# Mutating a minibinder against the UPF0102 protein SAMN04488568_106120

The target is the UPF0102 protein SAMN04488568_106120 from Alphaproteobacteria, or possibly one domain of it: MTAPRRAAESRGRWAERLAMLWLSCKGYRLLDHRARTAAGEIDLVATRGDYLVFIEVKARRTLTAALESFGERQRRRIIRAASIWRARHRGFEHLHMRYDLFLVAAGRWPQHRRAAWIPETREALDLL

The starting minibinder is: VDLELLKEFAVFFVNFIFSELENGGIDGDDLEKMLERFVKILKNPEEYAPIIEEFREILREYRQ

The two are predicted to dock like this:
């Protein structure tokens, strides 16, 4: 077994590669990967149609563990990071922002959950 | 790209589609784009060899 950090990083990279490939097959155009902002890191940024999409990739032993690892603090952080990302990239101001999950679990086919969370009312007013 | 790899790719692709349908992850635009790309890859496997090879790597890690 490789070092724990290297093994964990390798699993995350595989899940992200799968997500990028699958989204491409669905017609998404990938804009960024592991995008760093002052509010945090965004796993994937993509666009398709009228949407600018921010995707969190979770790879765990079970689907339940993947969902449990994705808490409200992380959801809020990604929403804020997405706002920063959009502010720094011209040409996406008119697109609707969407937040997706890409879930990878052993023994299950991967799942792309579209519009997996939305900003709370207060957060939505701040984004305006 | 050999036939066995192409078969593994095709099986994975089809099963992933069914998983997406089960979970509501596919709409009409998604399915149309996926099928168009699927046909292109199967008709031109050498042109898309890097993508097919990457799927092989992902499949082996995922299933192990």
């Amino acid at each position: 077994m490789t070092a724990p950090r290297r093994a964990a990083e390798s699993r995350g990279r595989w899940a992200e590669r799968l997500a990028m490939l699958w989204l491409s097959c669905k017609g998404y155009r990938l804009l960024d990967h592991r995008a760093r902002t002052a509010a945090g890191e965004i796993d994937l940024v993509a666009t398709r149609g009228d949407y600018l999409v921010f995707i969190e990739v979770k790879a765990r032993r079970t689907l339940t563990a993947a969902l449990e690892s994705f808490g409200e603090r992380q959801r809020r952080r990604i929403i804020r990071a997405a706002s920063i990302w959009r502010a720094r990239h011209r040409g996406f101001e008119h697109l609707h922002m969407r937040y997706d999950l890409f879930l990878v679990a052993a023994g299950r086919w991967p799942q792309h959950r579209r519009a997996a969370w939305i900003p709370e009312t207060r957060e939505a007013l701040d984004l305006l | 790209v050999d036939l066995e790899l192409l078969k593994e790719f095709a099986v994975f692709f089809v099963n992933f589609i069914f998983s997406e349908l089960e979970n509501g992850g596919i709409d009409g635009d998604d399915l149309e784009k996926m099928l168009e790309r699927f046909v292109k890859i199967l008709k031109n496997p050498e042109e898309y060899a890097p993508i097919i090879e990457e799927f092989r790597e992902i499949l082996r890690e995922y299933r192990q």

Every structure here is computed, and every binding outcome is inferred from those predictions rather than measured.

1. What does E20Q+I51R do to the starting binder? The pair is predicted to be harmful, and the parent sequence stays. In the binder's first helix, Glu20 forms a salt bridge with target Lys26 and hydrogen bonds to target Trp22 and the His112 backbone. In its third helix, Ile51 rests against target Leu21. The mutant cannot be placed reliably on the target, and either the lost negative charge or the added positive one could be responsible.

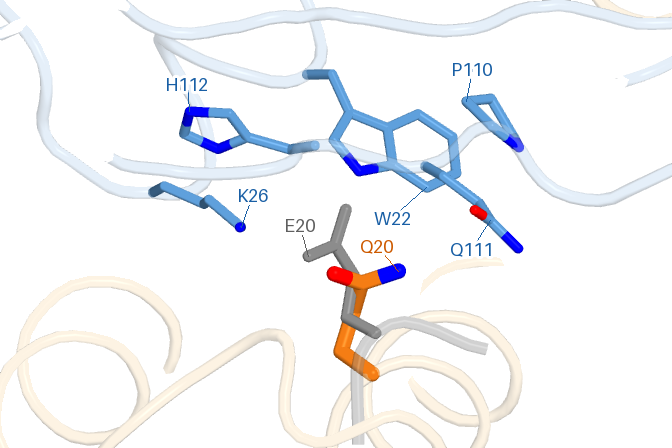
E20Q, with the old side chain in gray, the new one in orange, and target residues including Trp22, Lys26 and His112 in blue. In every panel, a dashed line is a polar contact in that particular model; a bond that most other predictions lack is treated as absent in the text.

2. How does G25E+D30E fare? This mutant is a better predicted binder and becomes the parent sequence. In the binder's loop, Gly25 has a backbone hydrogen bond to target Lys26, whereas Glu25 lies against target Arg113 and hydrogen bonds with Arg114. In the second helix, Glu30 keeps Asp30's salt bridges to target Arg48 and Arg114 but leaves Lys26. The whole binder shifts, bringing its Phe12 onto target Leu21 and Trp22. Acidic side chains plausibly suit this arginine-rich patch, though neither mutation can be credited alone.

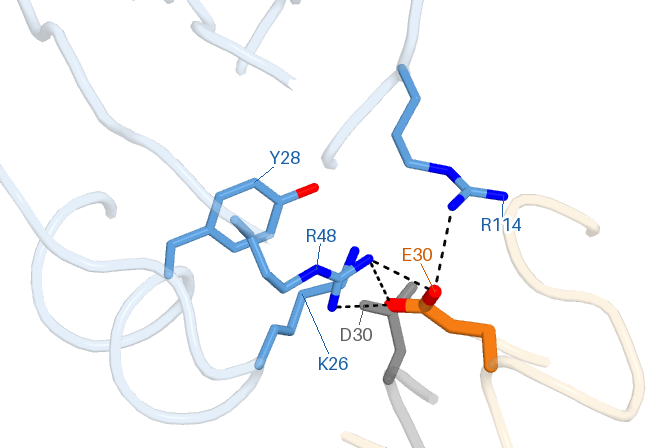
D30E beside target Lys26, Tyr28, Arg48 and Arg114.

3. What about E57F, in the third helix? It gives a poorer predicted binder. Binder Glu57 only grazes target Arg17, while Phe57 lies against it. However, binder Glu61 loses its salt bridge to that arginine, and binder Asn23 loses its hydrogen bond to target Gln111. The ring's new contact seems not to repay these polar losses.

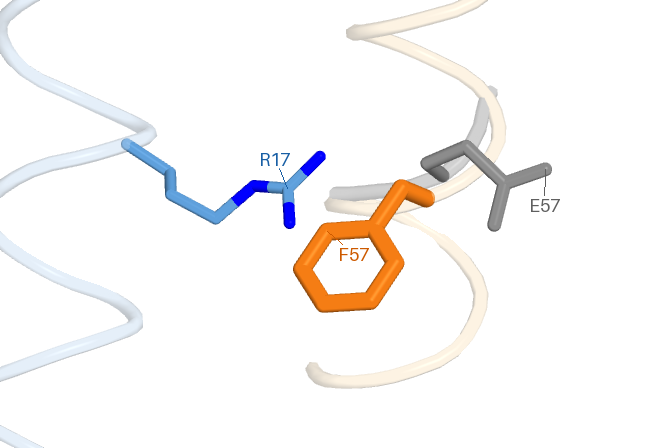
E57F next to target Arg17.

4. What happens with E20Q by itself? It is predicted to be very harmful. In the parent sequence, binder Glu20 hydrogen bonds to target Trp22 and pairs with the charge of Lys26; with Gln20, no dependable arrangement of the complex emerges. Glutamine has nearly the same shape and can still hydrogen bond, so the negative charge is probably what matters.

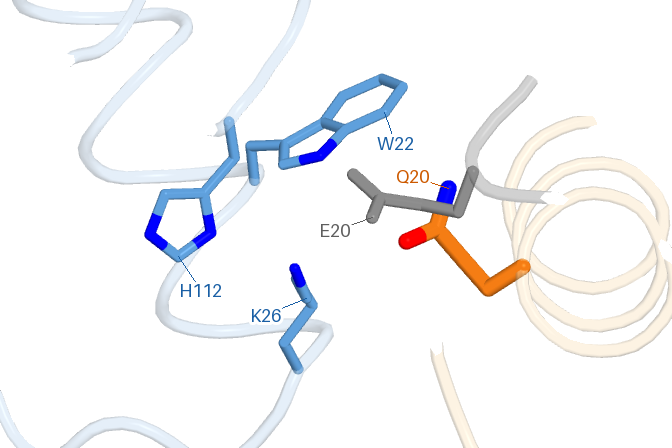
E20Q among target Trp22, Lys26 and His112.

5. Does N23A, near the end of the first helix, make a difference? Yes, the mutant is a poorer predicted binder. Binder Asn23 sits against target Gln111 and hydrogen bonds to it, but Ala23 hardly reaches it. A methyl group cannot replace the amide's hydrogen bond, which likely explains the loss.

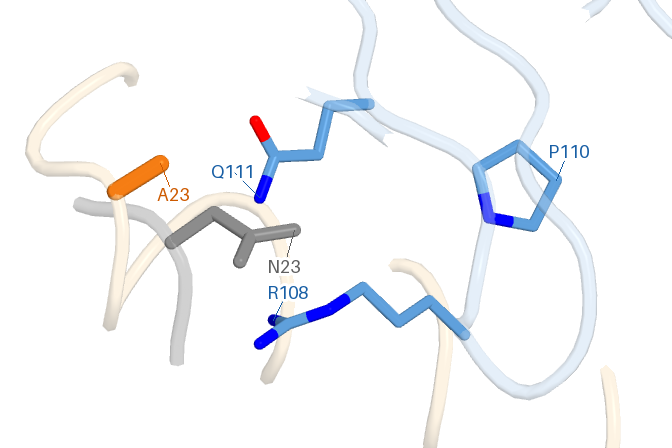
N23A with target Arg108, Pro110 and Gln111.

6. How does the target respond to E20F? The result is a far poorer predicted binder, with no trustworthy placement. A phenyl ring can supply neither binder Glu20's hydrogen bond to target Trp22 nor its salt bridge to Lys26. Together with the glutamine mutant, this suggests that the site calls for a carboxylate.

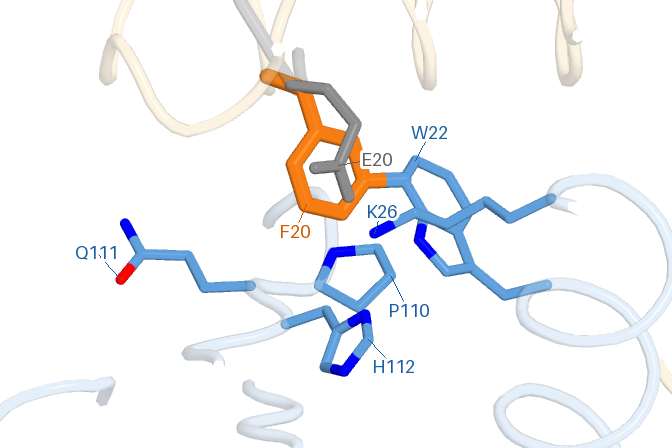
E20F near target Trp22, Lys26 and His112.

7. What follows from S19L, in the first helix? This mutation is predicted to be harmful. Binder Leu19 touches target Trp22 and Trp109, just as Ser19 does, but its neighbors suffer: binder Glu20 no longer nestles against Trp22, and binder Asn23 lets go of target Gln111. Leucine may look well matched to tryptophans, yet its bulk perhaps nudges this end of the helix away.

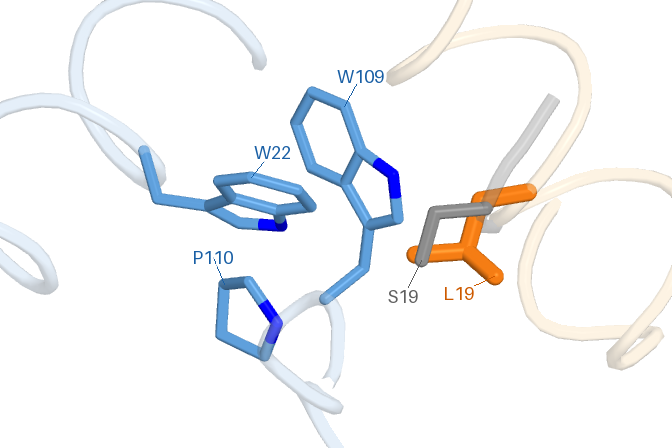
S19L alongside target Trp22, Trp109 and Pro110.

8. And E30W, in the second helix? Predicted binding is much poorer. Binder Glu30 forms salt bridges with target Arg48 and Arg114, while the Trp30 mutant finds no convincing position on the target. A large neutral ring is presumably a poor substitute for an acid between these positive charges.

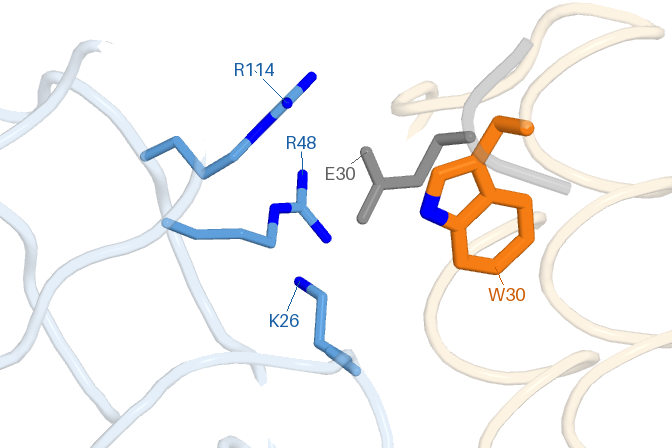
E30W with target Lys26, Arg48 and Arg114.

9. What is the effect of F13D, in the first helix? It is predicted to be severely harmful. Binder Phe13 lies against target Cys25, and with Asp13 the modelled complex is too uncertain to read contacts from. The likely cost is twofold: hydrophobic surface disappears, and a charge arrives beside a largely nonpolar side chain.

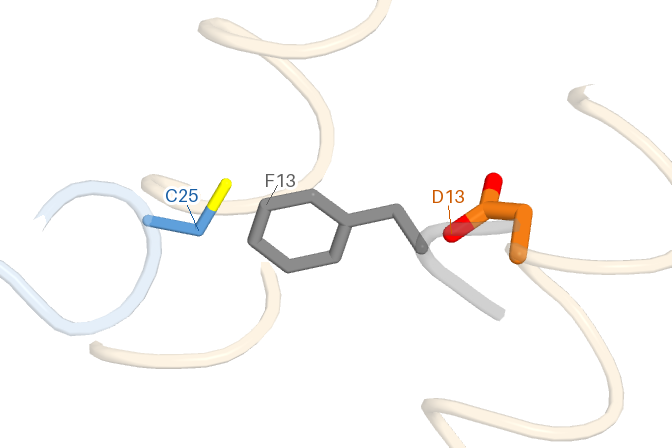
F13D beside target Cys25.

10. One turn along the helix, what does F16E do? It makes a far poorer predicted binder. Binder Phe16 covers target Trp22, Cys25 and Lys26, but the mutant has no reliable docked arrangement. Although the lysine might attract an acid, this position probably faces mostly nonpolar atoms, where shielding a carboxylate from water is costly.

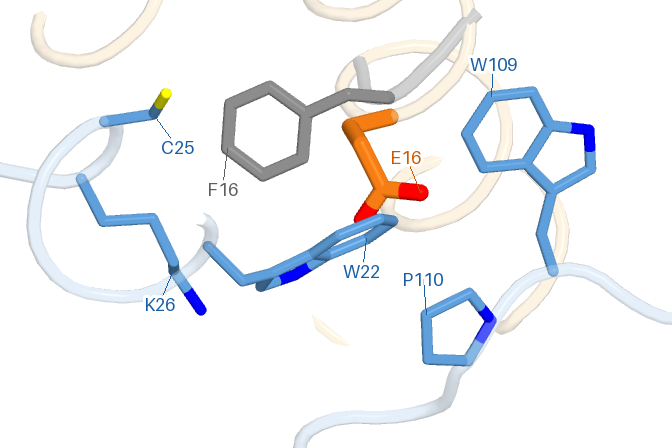
F16E laid onto the parent sequence's pose, with target residues including Trp22, Cys25 and Lys26.

11. Where does E30F+F55V lead? The combination is predicted to be very harmful, and the binder's placement becomes uncertain. It removes the charge that binder Glu30 offers target Arg48 and Arg114, and shrinks binder Phe55, which meets target Leu21 from the third helix. E30W suggests that losing the acid could be enough, so the effect of F55V itself remains unknown.

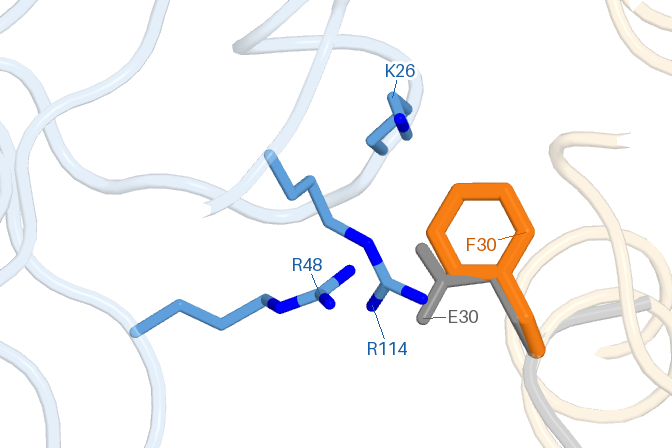
E30F laid onto the parent sequence's pose, with target Lys26, Arg48 and Arg114.

12. How does the loop take E25H? The mutant is a poorer predicted binder. Binder His25 retains Glu25's contact with target Arg113, and its own backbone still hydrogen bonds to target Arg114. What disappears is the hydrogen bond to that arginine's backbone. This loss, or the missing negative charge in a basic patch, may account for the result.

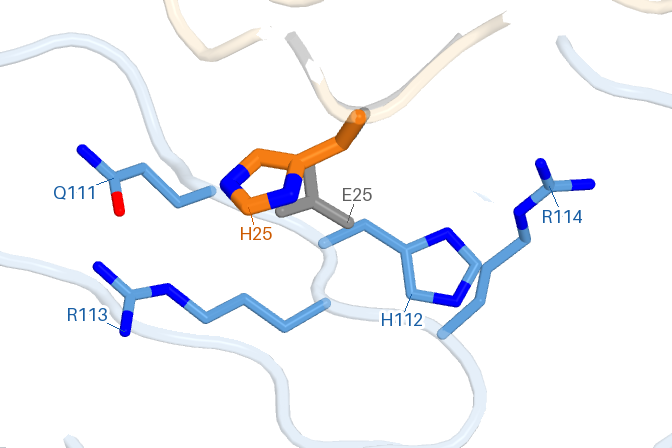
E25H along target Gln111, His112, Arg113 and Arg114.

13. What comes of I58V, which trims one carbon from the third helix? It is predicted to be helpful and joins the parent sequence. Like Ile58, binder Val58 contacts target Trp14, Arg17, Leu18 and Leu21, with a backbone hydrogen bond to Trp14. Elsewhere, binder Glu54 reaches target Leu21, and binder Glu25 gains a salt bridge to target Arg114 while leaving Arg113; binder Arg37 stops resting on target Cys25. The smaller side chain may let the binder settle differently, but its own contacts do not explain the gain.

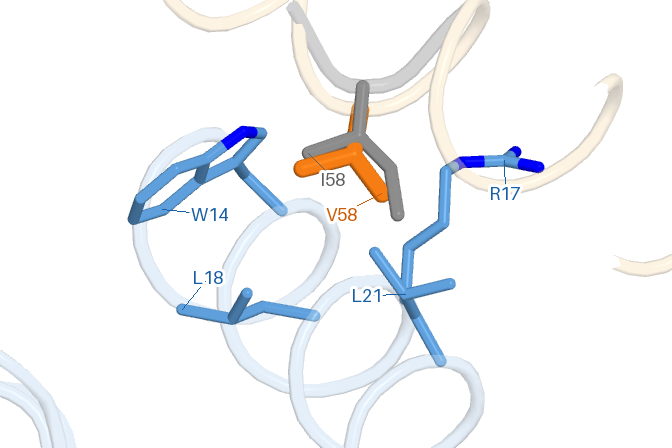
I58V among target Trp14, Arg17, Leu18 and Leu21.

14. What should we expect from E25D+V58E? It yields a much poorer predicted binder, and both mutations are dropped. Binder Asp25 gives up Glu25's bonds with target Arg114 and instead meets target Lys26 and His112. Binder Glu58 touches only Trp14 of the target residues around Val58. The binder also shifts, taking its Phe12 off target Leu21 and Trp22. A shortened loop acid and a charge in a hydrophobic site are both plausible causes, and this mutant cannot separate them.

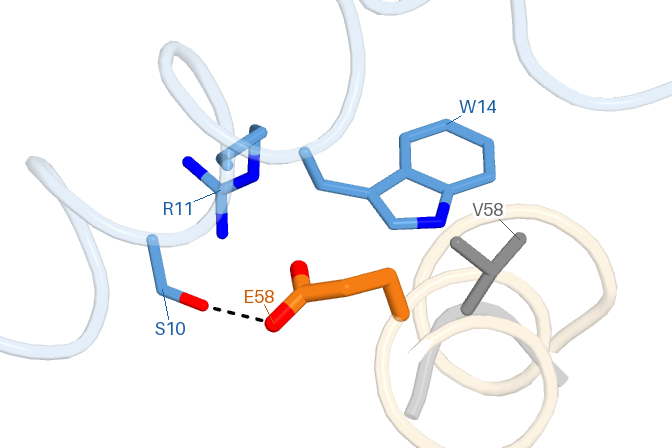
V58E with the old binder laid onto the new pose, beside target Ser10, Arg11 and Trp14.

15. How does F16L compare with the parent sequence? It is a better predicted binder, so Leu16 is carried forward. This binder residue keeps Phe16's contacts with target Trp22 and Cys25, though not Lys26. Binder Phe12 now reaches target Leu18, and binder Arg37 reaches target Gly27. Set beside F16E, this implies that the position needs hydrophobicity rather than a ring, and that leucine may leave its neighbors room to close in.

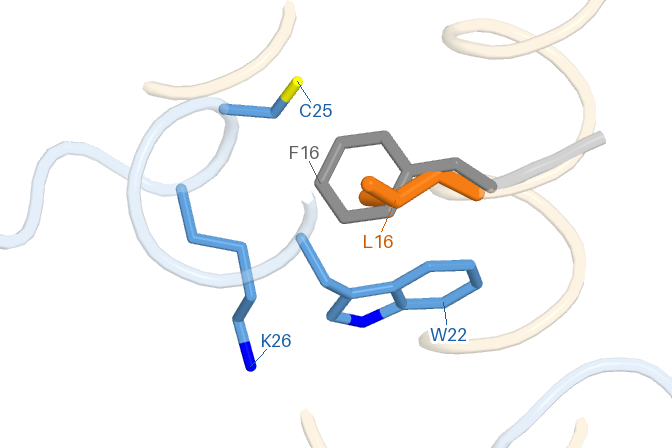
F16L facing target Trp22, Cys25 and Lys26.

16. What of F12V, one turn earlier? The mutation is predicted to be highly harmful. Binder Phe12 spans target Leu18, Leu21, Trp22 and Trp109, whereas Val12 reaches only Trp109. Binder Leu16 also loses target Cys25, and new contacts elsewhere, such as a salt bridge from binder Glu30 to target Lys26, do not compensate. Valine appears too small for this broad hydrophobic patch.

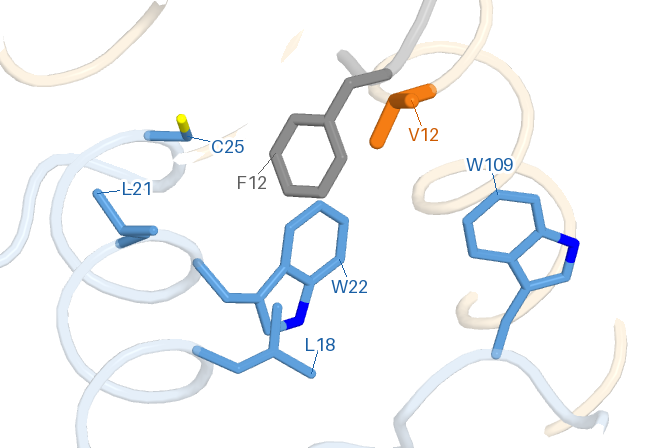
F12V amid target Leu18, Leu21, Trp22, Cys25 and Trp109.

17. What does F13W bring? The mutant is a poorer predicted binder. Binder Trp13 touches target Cys25 as Phe13 does, but binder Arg37, in the second helix, loses its hydrogen bond to the Cys25 backbone and its contact with target Gly27. The larger ring finds no new partner and may crowd that arginine.

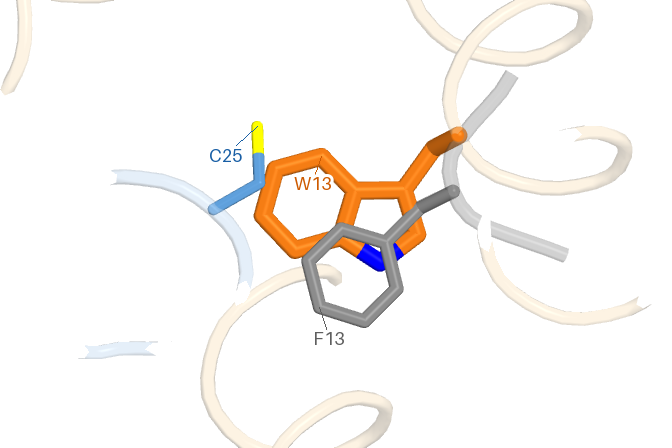
F13W next to target Cys25.

18. Does E54D, in the third helix, change anything? It is predicted to be harmless, with about the same outcome, and the parent sequence stays. Binder Glu54 forms a salt bridge with target Arg17 and leans on Leu21, while Asp54 merely brushes Leu21. The contacts do not explain why losing the bridge costs so little.

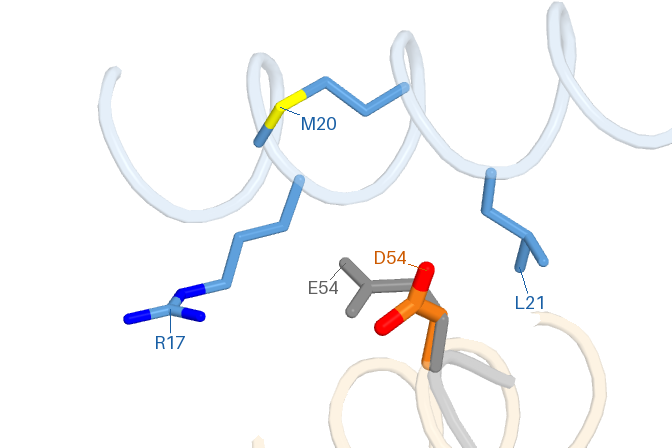
E54D near target Arg17, Met20 and Leu21.

The best design overall carries F16L+G25E+D30E+I58V and is a far better predicted binder than the start: VDLELLKEFAVFFVNLIFSELENGEIDGDELEKMLERFVKILKNPEEYAPIIEEFREVLREYRQ

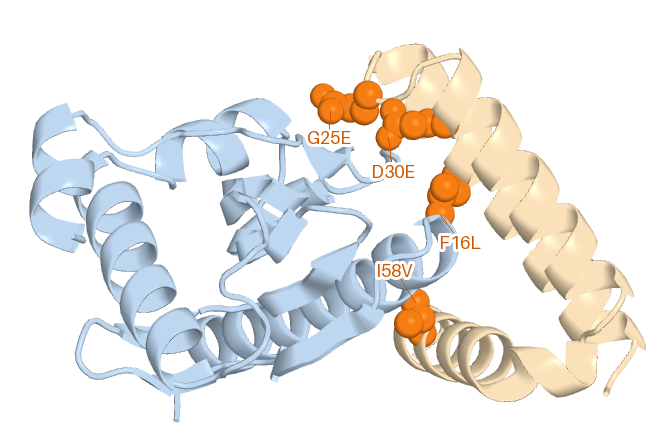
The whole final complex, with the target in pale blue, the binder in pale orange, and side chains that differ from the start as orange spheres.

What, then, does this target want from a binder? The predictions favor a hydrophobic center with carefully sized side chains. On the binder, that means a broad ring at Phe12 over target Leu18, Leu21, Trp22 and Trp109, and phenylalanine rather than tryptophan at position 13 against target Cys25. Smaller aliphatic residues do well at binder position 16, where leucine meets target Trp22, and at 58, where valine lies by target Trp14 and Leu18.

Around that center, the predictions favor glutamates facing the target's basic residues: binder Glu20 at target Lys26, binder Glu30 at target Arg48 and Arg114, and binder Glu25 beside Arg114. They also favor keeping binder Ser19 small and binder Asn23 available to hydrogen bond with target Gln111, while binder position 54 accepts either acid. They argue against acids at binder positions 13 and 16, uncharged replacements at 20 and 30, shrinking 12, and added bulk at 13, 19 or 57, which comes with the loss of other residues' polar contacts.